Reading a Minibinder Interface on a YrdC-like Domain Protein

The target is a YrdC-like domain-containing protein from Cytophagales; the sequence shown may be one domain of it.

Target sequence: MMSNPDTLARHLRNGGFLVLADKSGAWLLANPRNPQALETAAAGAVLPLTKGFVLIGAMDRLYEYVQRFPDLAWDIAEGSEKALLIWYEGGKGVPAAMLDDKGWVGVMLNRCKPLQALLEKLGHGLLCLPLAGAGEGWQALPDVLPLPSDPGLRLAPERIMRLGIGGDVKFLKY

Starting binder, a minibinder of 66 residues: MSYNLKVKLPVDDGEEDEGEFVEVNLFIPKKHGVSPKEIARHLLKAWDMDFEEAKKYLEELQKKYG

Computed backbone of the complex, before any changes:
Amino acid sequence: MMSNPDTLARHLRNGGFLVLADKSGAWLLANPRNPQALETAAAGAVLPLTKGFVLIGAMDRLYEYVQRFPDLAWDIAEGSEKALLIWYEGGKGVPAAMLDDKGWVGVMLNRCKPLQALLEKLGHGLLCLPLAGAGEGWQALPDVLPLPSDPGLRLAPERIMRLGIGGDVKFLKY
Amino acid sequence: MSYNLKVKLPVDDGEEDEGEFVEVNLFIPKKHGVSPKEIARHLLKAWDMDFEEAKKYLEELQKKYG
């Protein structure tokens, strides 16, 4: 059973991090609105920021992380029953290292039920960084709170798409 | 609204972003009144198909509106 969403949100707002595990491995969760925590994570040098994405609880949060997106994006993301990570052209509101070399950002509409209340309490997105293949540098971060095991914790994307403003739709991983 | 989509389908299962892709172009003029929700449904449906079925499905969709 996850801790009270208010407690978790307060931990993140105070510059702390969360760690959870699913079948794909461990994930570090970080608050995009805490720039000191993000700077600390980036300075760690071992965090896989290029593999991270933004988890959002509702599509109206997309405007905080993507400068422009096609109208289709909303309907594709909401229509997908699977965990769908979409790479959007023109990312913002995240550390620069989380953008790819062309400025694209990954954003996923949350399908992980145990995290929904936390996302609603935060009122904004949550950075998700896969720790599989990362060194142990993240263990030196202050205030890392491990979440208890929960079979409903499934953060790894099941499908990946690139969706360009100009109408490019690239099916990557299914 | 009109749509001019370049849909890239992976040739082989499990291919990464750098894999081989085939492009299917969808041009759907505004006069057909197709909503973004309907287009999204078509794309997600095609994604549930294997490569050959998905390509055929999108090509037939293009013929319907082209």

Every structure and every outcome here is computed; nothing has been measured in an assay.

The site on the target combines a helix, with D71, L72, D75 and I76, and strands that include R159 to M161 and G167 to L172. The binder meets it with two elements. Its first strand, L5 to P10, runs beside the target's G167 to F171, with K6 and K8 pairing backbone to backbone. Its first helix sets A40 and L44 against the target's D75 and I76, and W47 against R159, I160, M161 and F171. Each variant below is compared with the current lead, the best design so far.

1. Q: L9 sits on the binder's first strand, against the target's F171. Is L9Y bad news for binding?
A: Yes, predicted binding suffers, and the lead stays as it is. Y9 still rests on F171, so the direct contact survives. What disappears is one backbone H-bond, between the binder's K6 and the target's G167. Perhaps the bulkier ring disturbs the strand pairing nearby, though the contacts don't prove it.

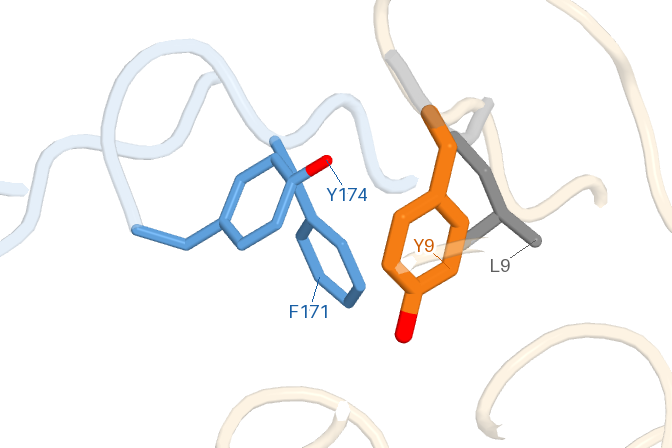
Close-up of L9Y with the target's F171 and Y174; old side chain gray, new one orange, target residues blue. Each close-up shows one of several predicted models, with close polar atoms joined by dashes; the text goes by what most predictions agree on, which may be fewer bonds.

2. Q: E16 lies in a binder loop, at the margin of the site. Is the E16Q variant a weaker or stronger partner for the target?
A: Apparently neither, so the lead is unchanged. E16 only grazes the target's K173, and Q16 only grazes L172. The mutation removes a negative charge, but with so little contact on either side, that charge probably has little to do here.

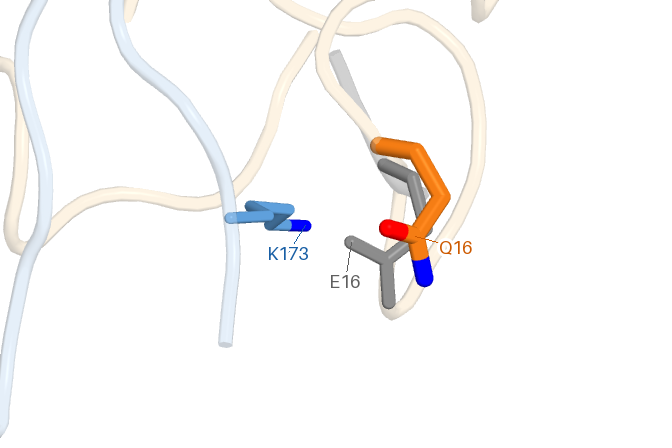
Close-up of E16Q with the target's K173.

3. Q: A40 and L44 are neighbors on the binder's helix, facing the target's helix. Is the A40K/L44S variant going to bind the target worse?
A: Yes, much worse by prediction, and the lead stays. A40 sits snugly on D75 and I76, whereas K40 makes only slight contact with D75. L44 covers I76, G79 and S80, whereas S44 has no lasting contact with the target. The K6 backbone H-bond to G167 goes too. A likely reason is lost greasy contact, but two mutations came together, so the blame can't be divided.

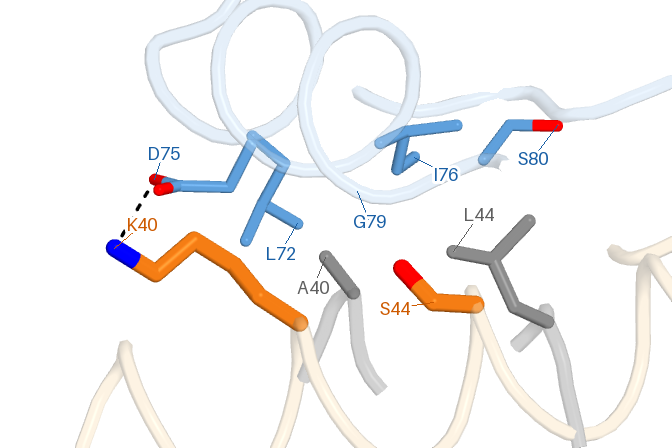
Close-up of A40K/L44S with the target's L72, D75, I76, G79 and S80.

4. Q: Now L44 changes alone, to a polar side chain of similar size. Does L44N bring about stronger binding than that of the current lead?
A: No, predicted binding weakens, and the lead holds. N44 keeps S80 but gives up I76 and G79. The binder's L43 picks up I76, yet the K6 backbone H-bond to G167 is lost again. The inference is that a polar amide is a poor replacement for leucine beside I76.

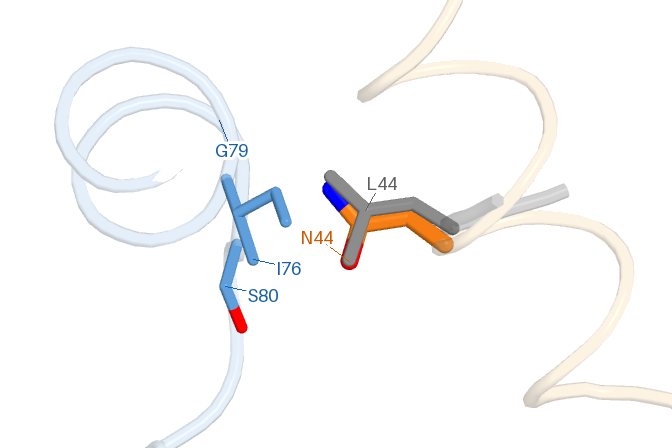
Close-up of L44N with the target's I76, G79 and S80.

5. Q: K6 is on the binder's first strand beside the target's D168, and P36 is on the helix, just brushing D71, L72 and D75. Is K6R/P36S likely to strengthen binding?
A: Yes, likely, and this variant becomes the current lead. R6 keeps both backbone H-bonds, to G167 and V169. Its side chain adds a salt bridge with D168 and an H-bond to the backbone of G166. S36 gains an H-bond to D75. Elsewhere, K37 forms a backbone H-bond to D75, and D48 a salt bridge with K82. The new polar contacts plausibly help, but the two mutations arrived together and neither can claim the gain.

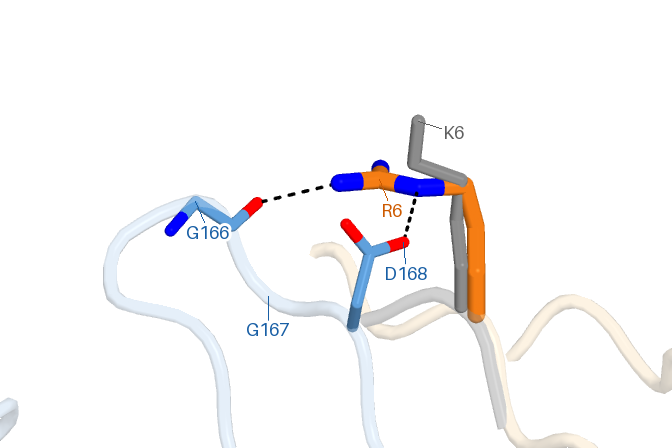
Close-up of K6R with the target's G166, G167 and D168.

6. Q: W47 is the big aromatic on the binder's helix, touching L84, R159, I160, M161, F171, K173 and Y174. Is W47H bad news for binding?
A: No, good news: predicted binding rises, and W47H joins the lead. H47 touches fewer residues, keeping R159, M161 and F171. In exchange, its side chain H-bonds to the backbone of I160 and L172, where W47 had one such bond, to K173. The backbone of H47 now bonds to K173 instead. Histidine is smaller and more polar yet still aromatic, which may suit a spot offering both greasy surface and exposed backbone. Two backbone H-bonds, from D17 to K170 and from K37 to D75, are lost along the way.

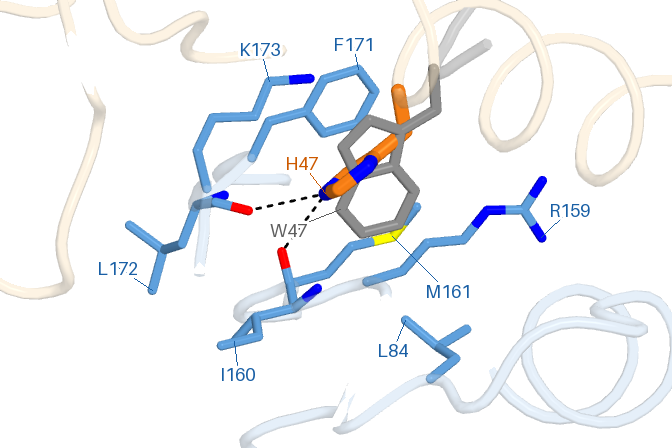
Close-up of W47H with the target's L84, R159, I160, M161, F171, L172 and K173.

7. Q: E18 is in a binder loop and has no lasting contact with the target. Is the E18P variant a weaker or stronger partner?
A: Neither, as far as the prediction shows, and the lead stays. P18 has no lasting contact either. A residue that doesn't touch the target probably has little direct say in binding.

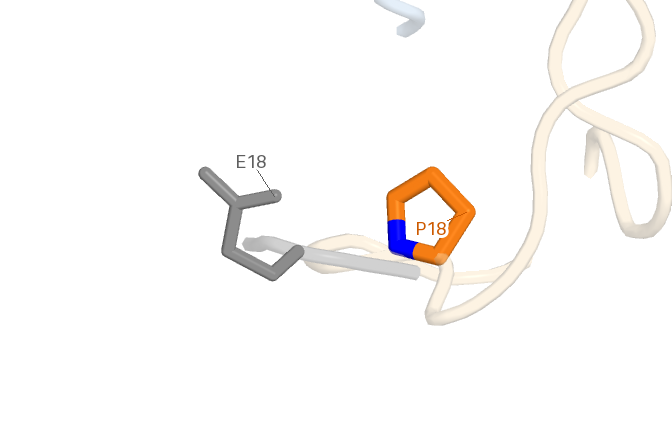
Close-up of E18P, the old binder laid onto the new pose; no target residue is near enough to be drawn.

8. Q: K37 pairs with the target's D75, and H47 is the histidine from the sixth variant. Is the K37R/H47Q variant going to bind the target worse?
A: No, about equally by prediction; the lead is kept. R37 still rests on D75, but without the salt bridge. Q47 retains R159, F171 and the H-bond to the backbone of I160, while losing M161 and both the L172 and K173 H-bonds. D17 regains its backbone H-bond to K170. The contact losses look larger than the outcome, and the contacts don't explain why.

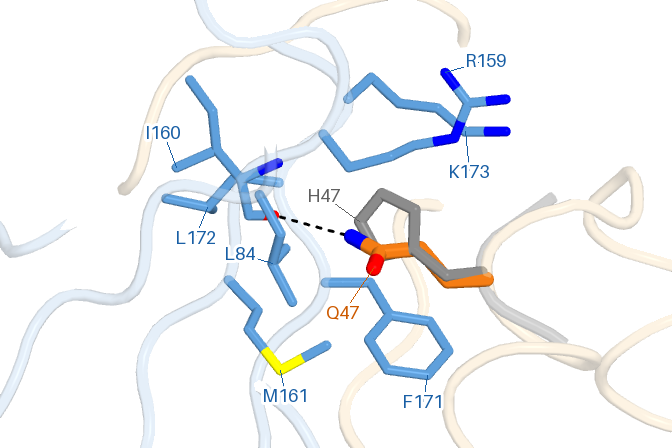
Close-up of H47Q with the target's L84, R159, I160, M161, F171, L172 and K173.

9. Q: Back to the first strand, where R6 reaches D168 and L9 covers F171. Does R6H/L9V bring about stronger binding than that of the current lead?
A: No; predicted binding matches the lead, which stays. H6 keeps the backbone H-bonds to G167 and V169 but loses both the salt bridge with D168 and the bond to G166. V9, shorter than leucine, only just reaches F171. The preserved backbone pairing may carry much of the load here, though a paired change can also hide effects that cancel.

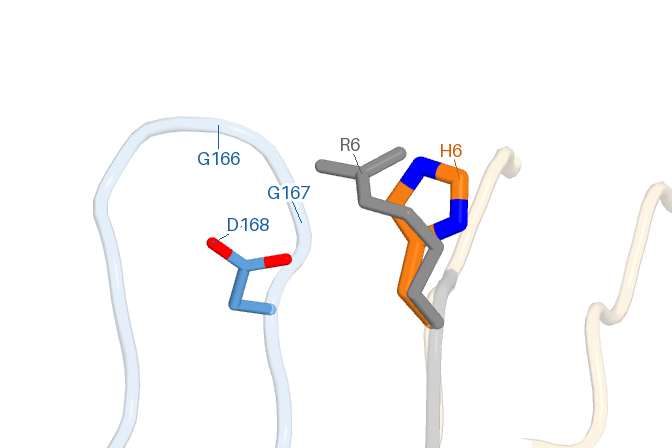
Close-up of R6H with the target's G166, G167 and D168.

10. Q: G14, in a binder loop, shares a backbone H-bond with the target's K173, and L44 now touches R159 as well as I76, G79 and S80. Is G14F/L44G likely to strengthen binding?
A: No, it probably weakens it, and the lead is unchanged. F14 loses that backbone H-bond and merely grazes K173. G44, with no side chain, loses all of leucine's contacts. Losing that greasy cover is a plausible cause, but the loop mutation may share the blame.

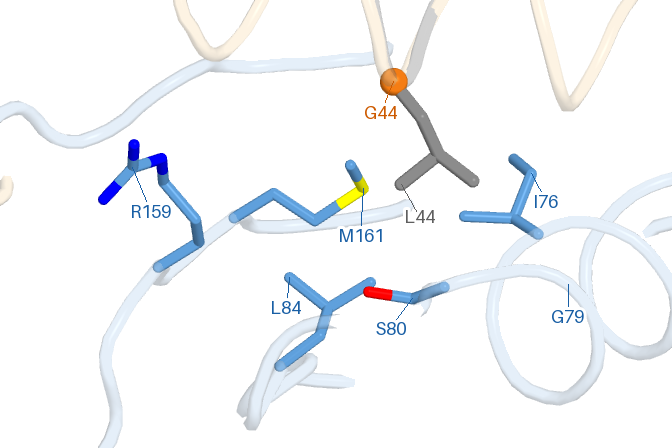
Close-up of L44G with the target's I76, G79, S80, L84, R159 and M161.

11. Q: What if both helix positions stay greasy? Is A40L/L44I bad news for binding?
A: Yes, predicted binding suffers badly, and the lead stands. The modelled complex is too uncertain for its contacts to be read, so they can't explain the result. One guess is that L40 is too bulky for the place where A40 sits close to D75 and I76. I44, with its different shape, could equally be at fault.

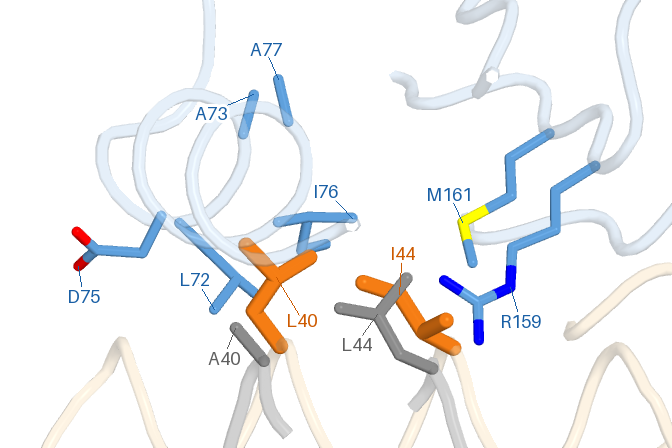
Close-up of A40L/L44I, laid onto the earlier design's pose, with the target's L72, A73, D75, I76, A77, R159 and M161.

12. Q: D48, near the end of the binder's helix, forms salt bridges with K82 and R159. Is the D48E variant a weaker or stronger partner for the target?
A: Apparently neither, and the lead remains. E48 keeps both salt bridges and lies against K82 besides. The negative charge is the same on a slightly longer side chain, which probably explains the even result. Small shifts nearby, such as H47 losing its backbone H-bond to K173, don't show in the outcome.

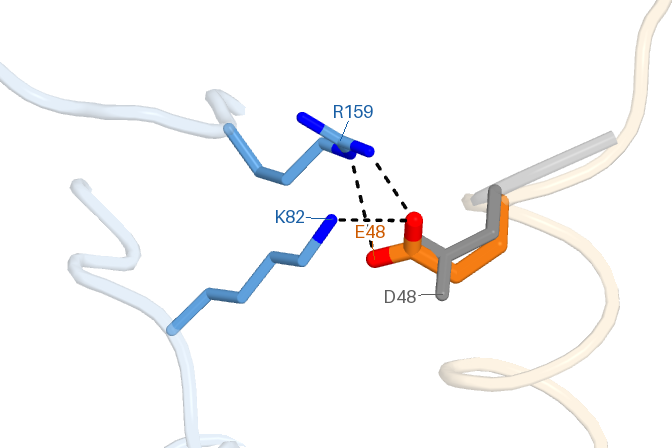
Close-up of D48E with the target's K82 and R159.

13. Q: P10 sits on F171 and K173, and F21, on the binder's second strand, covers K170 and L172. Is the P10Y/F21W variant going to bind the target worse?
A: Yes, worse by prediction; the lead is kept. Y10 only skims K170, F171 and L172, and W21 loses lasting contact altogether. The binder's E23 also comes close to D168, placing two negative charges near each other. Larger aromatics evidently don't guarantee more contact, but which mutation does the harm is unresolved.

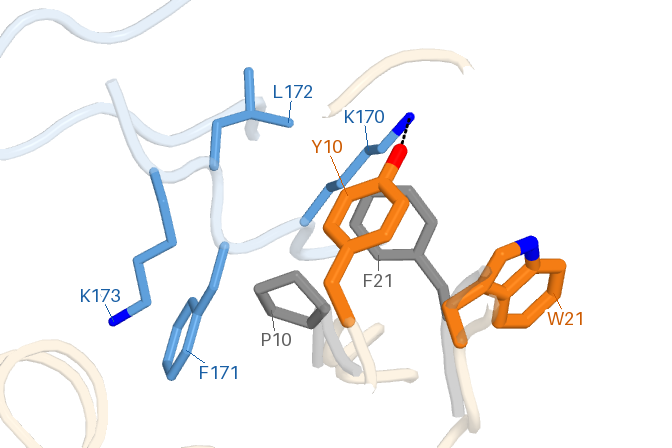
Close-up of P10Y/F21W with the target's K170, F171, L172 and K173.

14. Q: V7 faces V169 and F171 from the strand, while A40 faces D75 and I76 from the helix. Does V7I/A40K bring about stronger binding than that of the current lead?
A: No, predicted binding weakens, and the lead stays. I7 keeps the contacts of V7. K40 even gains G79, but K37 loses its contact and salt bridge with D75, and L44 loses I76. Perhaps the new lysine competes with K37 for the same acid, though V7I was changed too.

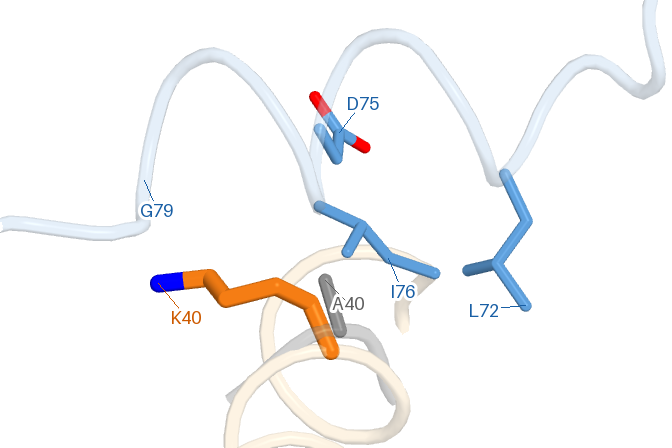
Close-up of A40K with the target's L72, D75, I76 and G79.

15. Q: L5 opens the binder's strand, resting on L72 and G167. Is L5W likely to strengthen binding?
A: No, it probably weakens it, and the lead holds. W5 keeps both contacts and adds V169, while V7 loses V169. The larger ring may be taking its neighbor's place. Since E15 and D17 also gain backbone H-bonds, to K173 and K170, the contacts alone don't account for the drop.

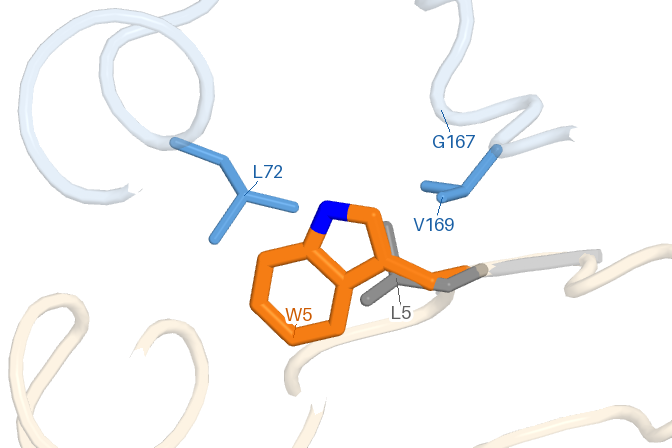
Close-up of L5W with the target's L72, G167 and V169.

16. Q: R6 and L9 change together once more, to different residues. Is R6Q/L9A bad news for binding?
A: Yes, predicted binding suffers, and the lead is unchanged. Q6 keeps its backbone H-bonds but loses the D168 salt bridge and the G166 bond, just as H6 did. A9 only grazes F171, and backbone H-bonds from H47 and M49 to K173 vanish. As R6H/L9V lost much the same direct contacts at no visible cost, alanine's smaller size may matter, but that isn't settled.

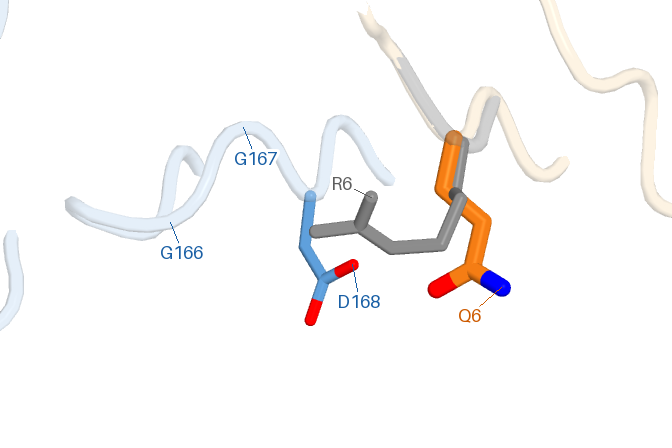
Close-up of R6Q with the target's G166, G167 and D168.

The best design is therefore the starting binder with K6R, P36S and W47H, predicted to be a far better binder than the start.

Final design: MSYNLRVKLPVDDGEEDEGEFVEVNLFIPKKHGVSSKEIARHLLKAHDMDFEEAKKYLEELQKKYG

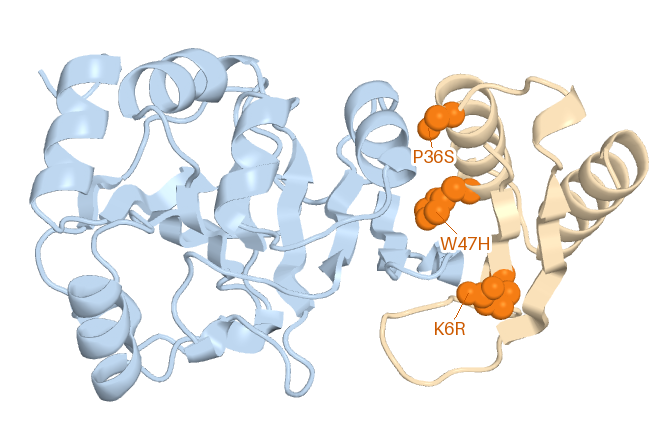
The whole final complex, target pale blue and binder pale orange, with the side chains that differ from the start as orange spheres.

What does this target want from a binder? The predictions favor a strand that pairs with G167 to F171, and a helix that fits closely over D75, I76 and R159 to M161.

On the helix, position 44 wants leucine: asparagine alone weakens predicted binding, and serine, glycine and isoleucine each do poorly in pairs. Position 40 seems to want small alanine, since lysine and leucine both appear only in losing pairs. Position 47 favors histidine over tryptophan, the clearest single gain, with glutamine possibly tolerated. Position 48 wants an acid facing K82 and R159, and either length serves.

On the strand, keep leucine at 5 rather than tryptophan, and leucine at 9 rather than tyrosine; valine at 9 may pass. Arginine at 6 suits D168, but its gain came alongside S36, and histidine there held level in a pair. P10 and F21 are best left alone until they are tested separately.

Avoid polar or missing side chains over I76, extra bulk where the fit is close, and acids near D168. Loop positions 16 and 18 look free to vary.